The target is a NUDIX domain-containing protein from Streptosporangiaceae, and the sequence used here may be a single domain of it. Its binding site has two contrasting regions. In one, the nonpolar side chains of I60, W116 and L118 lie among the polar R40, R67 and Q119. The other is acidic, with E91, E94 and E95 on a helix and D144 and D145 on a loop that continues to the aromatic F147.

Target sequence: MRHPTVAATGIRQRPPGEPSAVTETFAGSAGTLKQMITSRPTGRVILVDPADRALMFRFIPPDPWPRELAWHLPGGGIEPGESAVEAACREVYEETGFIITRQDLGEPVAVNEGGWSLQGSRYYTVHTYFFARVSTAEVSGSGDDGFGHRWWTATELDATTERVFPPGLAVLLKDLLQGARHEWPVTLDW

The starting design is a helical minibinder of 66 residues: MELEEIYDKFIIASNEEEKKEVLEELKEYLRREGNEEGLEKIRELKKRGKVKRIFKKVYAKVILSQ

Co-folded model of the target and the binder:
Amino acid sequence: MRHPTVAATGIRQRPPGEPSAVTETFAGSAGTLKQMITSRPTGRVILVDPADRALMFRFIPPDPWPRELAWHLPGGGIEPGESAVEAACREVYEETGFIITRQDLGEPVAVNEGGWSLQGSRYYTVHTYFFARVSTAEVSGSGDDGFGHRWWTATELDATTERVFPPGLAVLLKDLLQGARHEWPVTLDW
Amino acid sequence: MELEEIYDKFIIASNEEEKKEVLEELKEYLRREGNEEGLEKIRELKKRGKVKRIFKKVYAKVILSQ
């Protein structure tokens, strides 16, 4: 039941009541403040509009990526008592106003995992990705959610030189739109 | 720089109480900078918004203005 199992191929369902962040303490040298590796699992959604474009938001990635505006999918951290799919539904509603049910999302289509850091603290995240269609491109308040949003075609994602998270999204989106058969979820790079 | 550190603290915050604390740090920064527009935006958004949305909207406004 370690994160590598989730990263390998499996769909990980958190039991209700587990914390969304897990602190691991490693022994430090004398006089050093404890350093922790905190688990920050998320639920994310590839949301597609009627024009087959995926919704992305701008954000500033943490270390080790350049601290410059980049693109990522709607979603966020799993809260205590939530599953990944529940977090995805909640975050989509909060970020876009779209009401997407667990049934709409179904099973994960992708996972990836890896480490990141900020302010000298280290984190480990497992992202679980879902796929859903929405009937409009109109998002509620998205222009006021920080650095803005954009709907991207798979062709645009494939051609762009801007940093887009997760890696491999363009190929995954093409496969999802074409109804390609895969053993879901697929594992994406970090 | 102080503003980038405030942003990072918000990303790191693990619960609502910590996020509220970081929002207060952003407010103090804005007061010191004399940024009344940013402070008014926070007051306006507090009527209906979650701390996360308030912080993100105001932070982006500050960065884009500089």
């Amino acid at each position: 039941m370690r994160h590598p199992t989730v990263a390998a191929t499996g769909i990980r369902q958190r039991p209700p009541g587990e914390p969304s962040a897990v602190t691991e303490t490693f022994a430090g040298s004398a006089g050093t403040l404890k350093q922790m590796i905190t688990s920050r699992p998320t639920g994310r959604v590839i949301l597609v509009d009627p024009a087959d474009r995926a919704l992305m938001f701008r954000f500033i990635p943490p270390d080790p990526w350049p601290r410059e505006l980049a693109w990522h999918l709607p979603g966020g951290g799993i809260e205590p008592g939530e599953s990944a799919v529940e977090a995805a539904c909640r975050e989509v509603y909060e970020e876009t106003g779209f009401i997407i049910t667990r049934q709409d999302l179904g099973e994960p289509v992708a996972v990836n995992e890896g480490g990141w850091s900020l302010q000298g603290s280290r984190y480990y995240t497992v992202h679980t990705y879902f796929f859903a269609r929405v009937s409009t491109a109109e998002v509620s308040g998205s222009g006021d959610d920080g650095f803005g949003h954009r709907w991207w075609t798979a062709t645009e994602l494939d051609a762009t030189t801007e940093r887009v998270f997760p890696p491999g999204l363009a190929v995954l989106l093409k496969d999802l739109l074409q109804g390609a058969r895969h053993e879901w979820p697929v594992t994406l790079d970090w | 720089m102080e503003l980038e550190e405030i942003y990072d603290k918000f990303i790191i915050a693990s619960n609502e109480e910590e996020k509220k604390e970081v929002l207060e740090e952003l407010k103090e920064y804005l007061r010191r900078e004399g940024n009344e527009e940013g402070l008014e935006k926070i007051r306006e958004l507090k009527k209906r918004g979650k701390v996360k949305r308030i912080f993100k909207k105001v932070y982006a406004k500050v960065i884009l203005s500089q």

The binder's first helix lies against the mixed region, while its fourth helix presents basic residues to the acidic region and nonpolar ones to target F147. Every structure and every change in binding described here comes from computation, and none has been checked by experiment. Each candidate carries one or more binder mutations and is compared with the working design, the best one so far.

The first candidate, D8F, is predicted to diminish binding sharply. Binder D8, in the first helix, forms a salt bridge with target R67, hydrogen-bonds to Q119 and rests against L118 and Q119. Phenylalanine keeps only the contact with L118. The binder also shifts, pulling its Y7 away from target I60 and its I11 and I12 away from L118. The polar bonds of the aspartate probably help hold the whole helix in place.

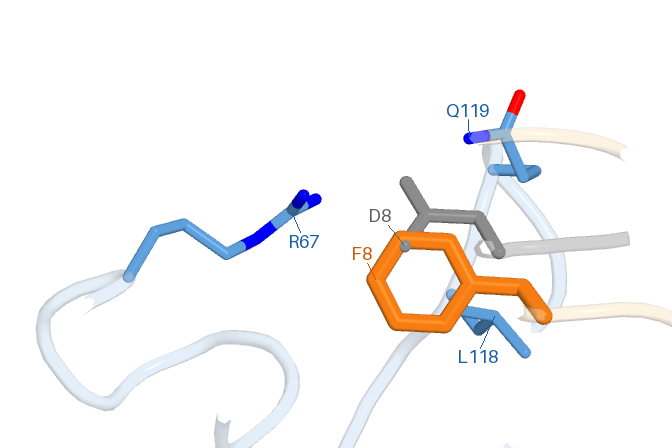
D8F is shown near target R67, L118 and Q119, with the old side chain in gray, the new one in orange and target residues in blue. Here and below, any dashes link polar atoms that lie close in one sampled model; the description keeps to bonds found in a majority of the models.

Combining I11D, K52R and A60I is also predicted to diminish binding greatly, and no reliable bound structure emerges. In the working design, binder I11 lies against target W116 and L118, binder K52 pairs with target E91 and E94, and binder A60 sits against target G146 and F147. Placing a charge on the nonpolar patch is a plausible cause, although the mutations cannot be judged separately.

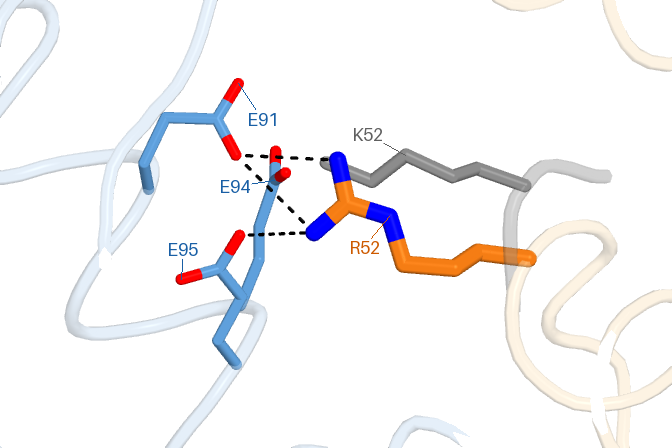
K52R is shown with target E91, E94 and E95.

On its own, I11L is predicted to diminish binding. Leucine preserves the backbone hydrogen bond to target R40 and the contact with L118, but no longer reaches W116. Binder Y7 gains a hydrogen bond to the backbone of target I60, which apparently does not compensate. Leucine and isoleucine are isomers, so the difference probably lies in where the side chain branches.

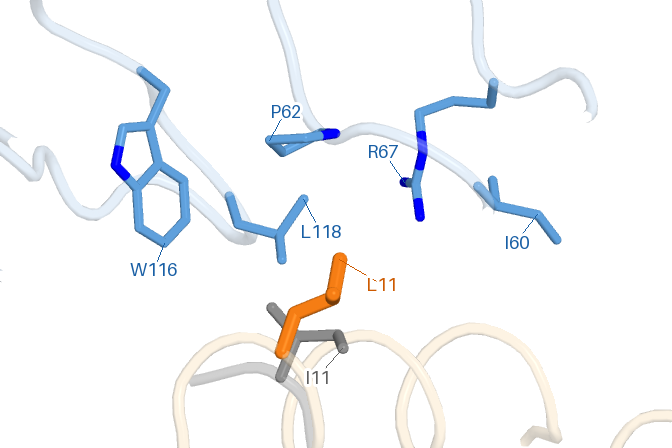
I11L is shown with target I60, P62, R67, W116 and L118.

With K57H, Y59W and A60L, all in the fourth helix, predicted binding stays about level. Histidine trades the lysine's contact with target D144 for a hydrogen bond to D145. Tryptophan lies on target I60, whereas the tyrosine lay on F147, and leucine spreads across target R58, L69, F147 and G148. Gains and losses may cancel here, and the starting design remains the working design.

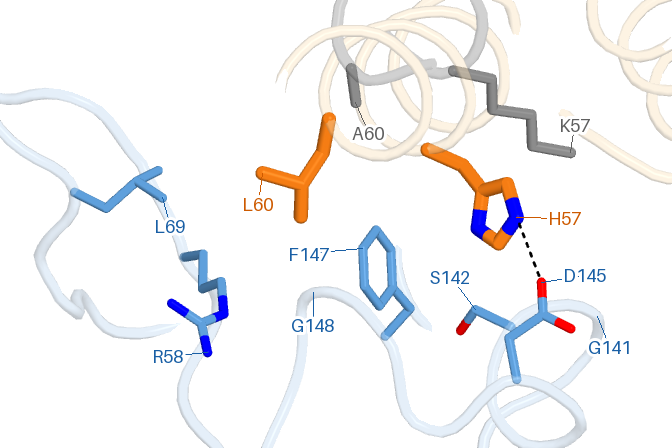
A60L and K57H are shown with target R58, L69, D145, F147 and G148.

For E5Y, Y7W and I11D together, the prediction is greatly diminished binding, with no dependable placement on the target. Binder E5 only grazes target Q119, but Y7 covers target I60 and I11 covers W116 and L118. Both candidates containing I11D lose a defined pose, which strengthens the suspicion against aspartate there without isolating it.

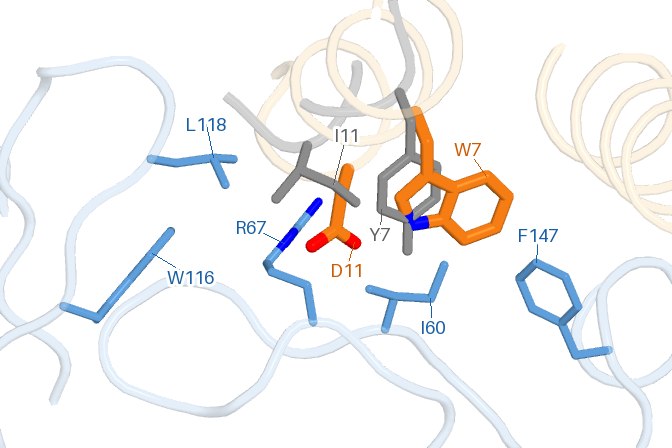
I11D and Y7W are shown with target I60, R67, W116 and L118.

The combination of E5D, S14A and I63V is predicted to boost binding. The shorter aspartate at position 5 hydrogen-bonds to target Q119, and valine settles onto target F147, which the isoleucine hardly reached. Binder I12 adds a contact with target W116, while position 14, in a loop, has no consistent partner before or after. Smaller side chains may let both helices seat more closely, though the credit belongs to the set. This candidate becomes the working design.

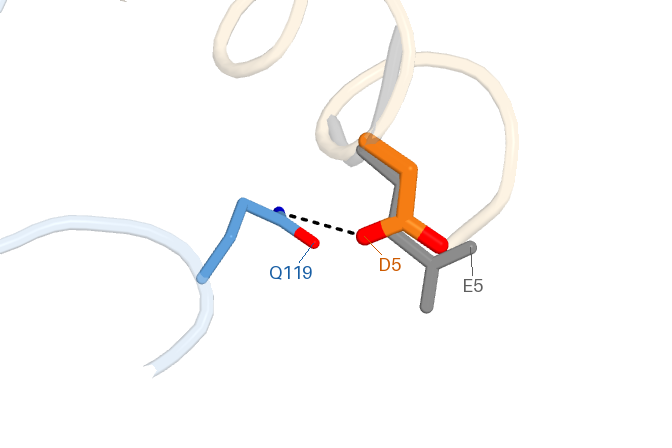
E5D is shown with target Q119.

Adding I12L, K50L and L64E is predicted to diminish binding substantially. Leucine at position 12 still touches target W116, L118, Q119 and Y123, but the backbone hydrogen bond to R40 disappears. Leucine at loop position 50 stays against target E94 without the lysine's salt bridge, and glutamate at 64 gives up a faint contact with target F147. Binder I11 also leaves target W116 and binder V63 leaves F147, suggesting a looser fit in both regions.

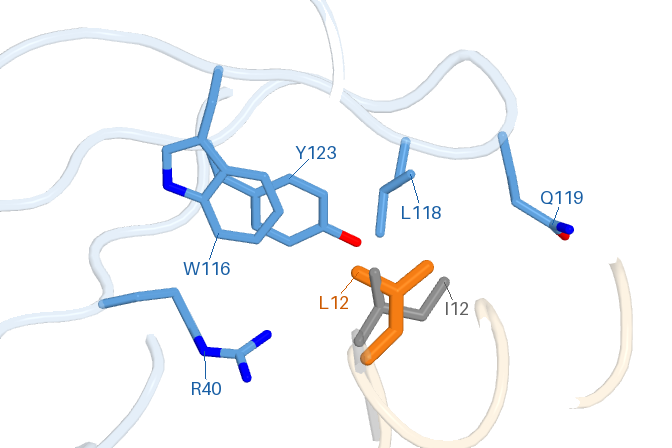
I12L is shown with target R40, W116, L118, Q119 and Y123.

The next candidate carries D8E, K52R and V63W, and is predicted to diminish binding. Glutamate keeps the aspartate's bonds to target R67 and Q119. Arginine extends the lysine's salt bridges with target E91 and E95 to E94 and D144, and tryptophan reaches beyond target F147 to I60 and L69. The only lost contact is the hydrogen bond from binder D5 to target Q119, so the contacts explain the result poorly. A more extensive interface is not necessarily a better one.

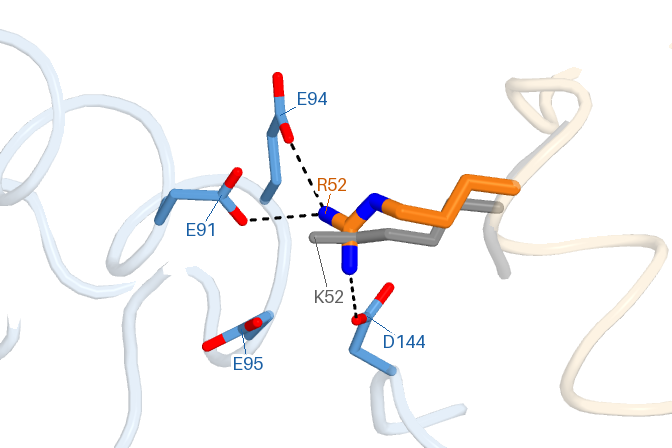
K52R is shown with target E91, E94, E95 and D144.

Together, K50H, R53I and K57P are predicted to diminish binding severely, leaving no trustworthy model of the complex. The mutations remove the salt bridge from binder K50 to target E94, along with the hydrogen bonds from binder R53 and K57 to the target's backbone between S142 and D144. Proline also lacks the amide hydrogen that a helix needs, so it may distort the binder itself.

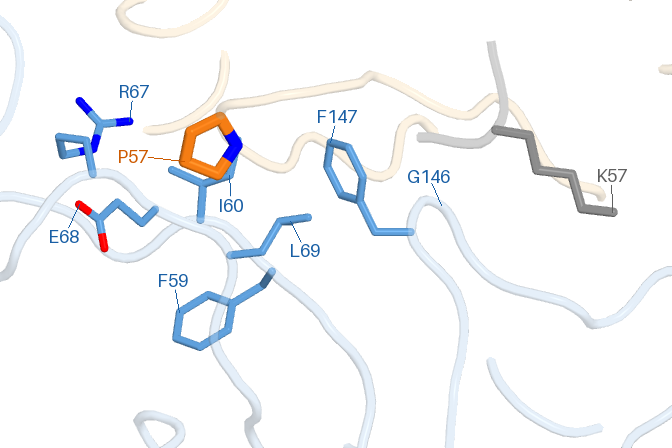
K57P is shown with the variant laid onto the earlier design's pose, near target F59, I60, L69, G146 and F147.

A large drop in binding is likewise predicted for K50M, K52M and K56A. Methionine resembles lysine in length but has no charge. At position 50 it only brushes target E94, and at 52 it loses the salt bridges to target E91 and E95. Position 56 makes little contact either way. New contacts appear elsewhere, including one from binder R53 to target E94, but binder I12 and V63 lose target W116 and F147, respectively. Stripping this much positive charge probably suits the acidic region badly.

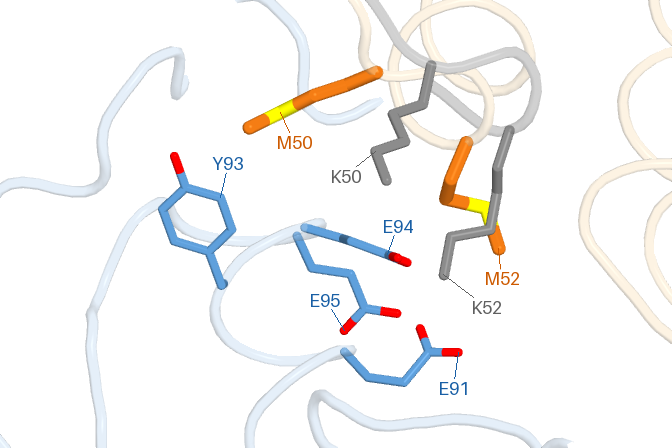
K52M and K50M are shown with target E91, Y93, E94 and E95.

The single mutation D8R is predicted to diminish binding drastically, and the binder finds no convincing position. A long, positive side chain replaces the aspartate that paired with target R67. Attraction probably turns into repulsion.

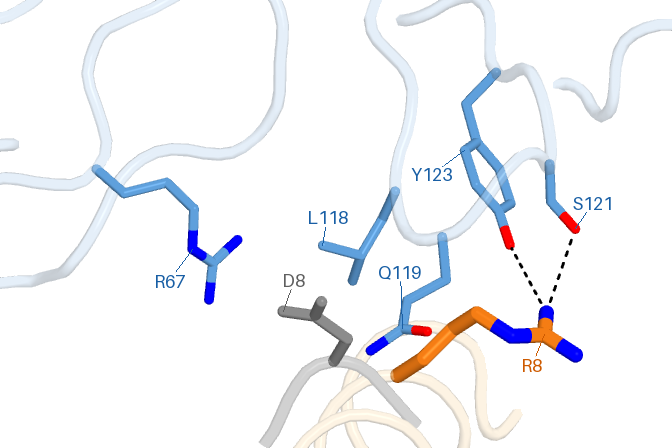
D8R is shown with target R67, L118, Q119, S121 and Y123.

Tried alone, Y59W is predicted to diminish binding markedly. Tryptophan keeps the tyrosine's contact with target F147 and adds target I60, but binder V63, one helical turn away, loses F147. The larger ring may disturb how the helix sits. The same mutation was part of a neutral candidate earlier, so its cost seems to depend on its neighbors, which then included L60, H57 and I63 of the binder.

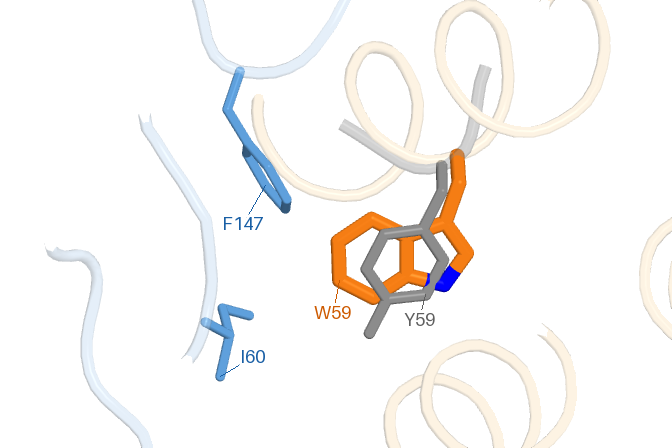
Y59W is shown with target I60 and F147.

D8Q, too, is predicted to diminish binding by a wide margin. Glutamine still touches target L118 and hydrogen-bonds to Q119, but it cannot form the salt bridge with R67, and binder D5 loses its own bond to Q119. Considered alongside phenylalanine and arginine, it suggests that position 8 needs a negative charge.

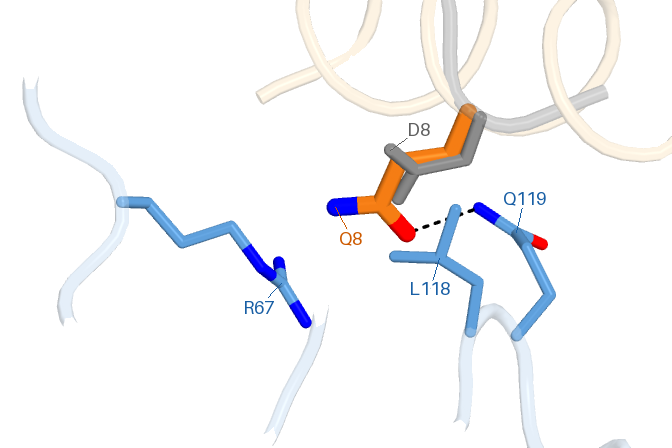
D8Q is shown with target R67, L118 and Q119.

The mutation K57T is predicted to boost binding. Like the lysine, threonine lies against target D144 and hydrogen-bonds to its backbone, so a positive charge appears unnecessary here. Binder L45 now touches D144 as well, and binder R53 and Y7 bond to the backbones of target S140 and I60, respectively, although binder I11 loses its backbone bond to target R40. The shorter side chain may let the target loop nestle closer. K57T joins the working design.

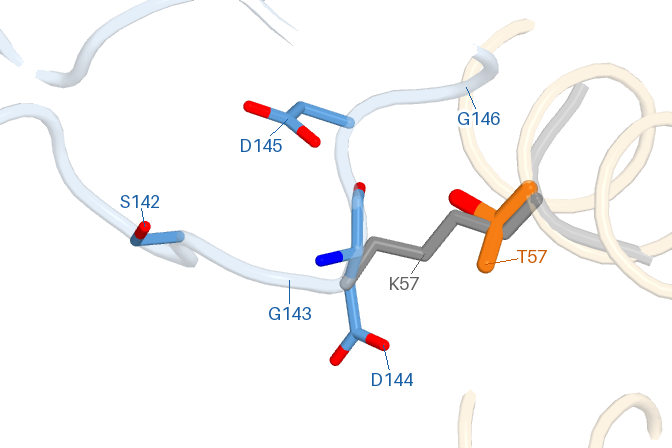
K57T is shown with target S142, G143, D144, D145 and G146.

With I11R, the prediction is steeply diminished binding. The new residue hydrogen-bonds to target R40 and the backbone of target I60 and touches P62 and L118, but it leaves W116 and brings a positive charge close to R67. The binder shifts, its I12 comes away from target L118 and Q119, and its K41 loses a salt bridge with target D144. The added polar contacts, including one between binder E4 and target R67, seem a poor exchange for the nonpolar fit.

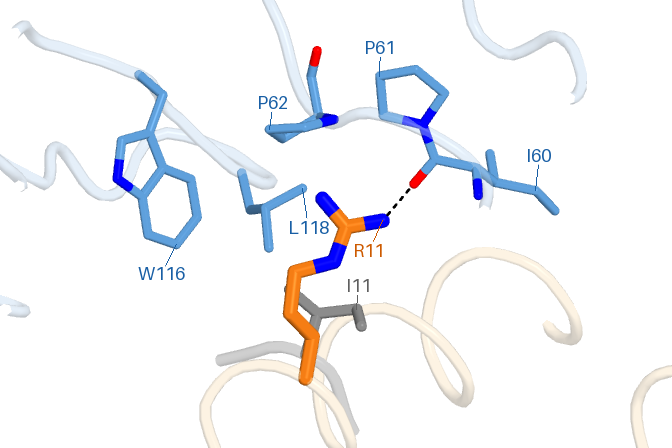
I11R is shown with target I60, P61, P62, W116 and L118.

A candidate combining I11L, N15H and K50Y is predicted to boost binding. Leucine exchanges target W116 for P62 while keeping L118. In the loop after the first helix, histidine hydrogen-bonds to target E79 and lies against E79 and P80, where the asparagine had no lasting partner. Tyrosine rests on target E94, which the lysine by now scarcely touches. Binder A14 also meets target R40, and binder E16 and R53 gain hydrogen bonds involving target E79 and E95, respectively. Because I11L alone was unfavorable in the starting design, the gain may come from its companions or from the altered background. All three mutations are carried forward.

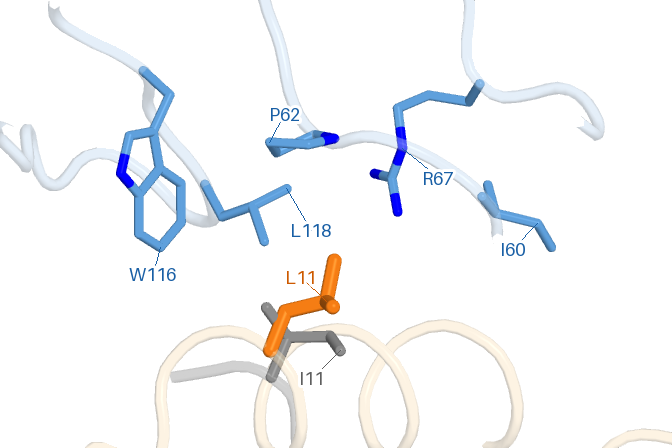
I11L is shown with target I60, P62, R67, W116 and L118.

Introducing L45Y, T57H and K61H is predicted to diminish binding. Tyrosine, in the third helix, adds a hydrogen bond to target D144, but histidine at 57 loses the threonine's bond to that residue's backbone. Histidine at 61 gives up a marginal contact with D144, and binder K41 loses its salt bridge there. The new rings may crowd this part of the loop.

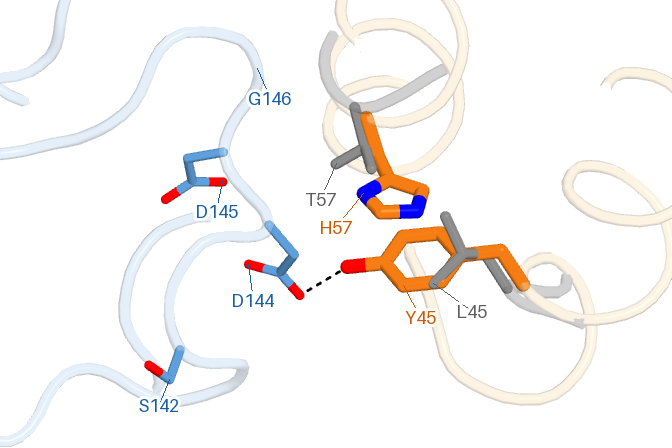
T57H and L45Y are shown with target S142, D144, D145 and G146.

The set Y7R, Y50F and K52N is predicted to diminish binding strongly. Arginine abandons the tyrosine's packing and hydrogen bond at target I60 and sits near the like-charged R67. Phenylalanine retains target E94 and adds Y93, while asparagine loses the lysine's salt bridges to target E91 and E95 and its hydrogen bond to the backbone of G75. The charge changes at positions 7 and 52 are the likelier causes, though neither is isolated.

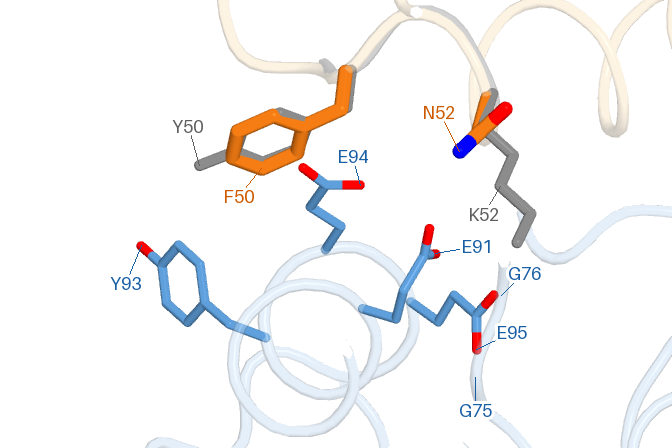
K52N and Y50F are shown with target G75, E91, Y93, E94 and E95.

The best design overall is therefore the working design carrying E5D, I11L, S14A, N15H, K50Y, K57T and I63V. Its interface is modelled with confidence, and it is predicted to bind far better than the starting design.

Final sequence: MELEDIYDKFLIAAHEEEKKEVLEELKEYLRREGNEEGLEKIRELKKRGYVKRIFKTVYAKVVLSQ

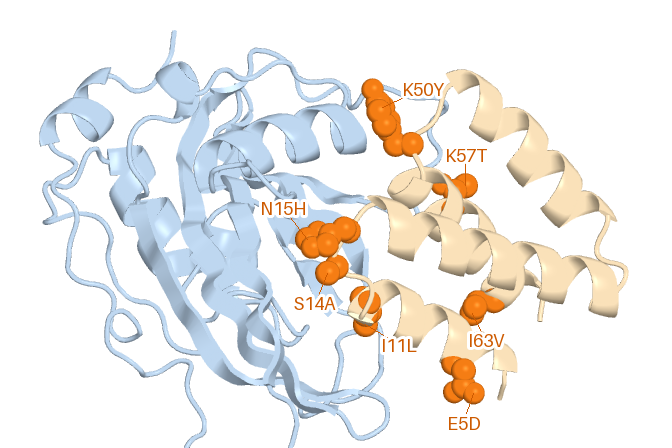
The whole final complex is shown with the target in pale blue, the binder in pale orange and the side chains that differ from the start as orange spheres.

In the mixed region of this target, the predictions favor aspartate at binder position 8, paired with target R67, and tyrosine at 7, against target I60. Binder positions 11 and 12 suit branched nonpolar side chains over target L118, with the backbone at 12 bonded to R40. Histidine at binder position 15 extends the interface to target E79 and P80, although its benefit is seen only in combination.

In the acidic region, the predictions favor lysine at binder position 52 for target E91 and E95, arginine at 53 for bonds to the target's backbone, and threonine at 57 against target D144. Binder K41 and K56 supply further salt bridges, while position 50 can carry an uncharged tyrosine against target E94. Binder Y59, A60 and V63 enclose target F147, and enlarging them brings no predicted gain in these candidates. The changes to avoid are losing the negative charge at binder position 8, charging position 11, placing positive side chains near target R67, and removing several basic residues at once from the face that meets the acidic region.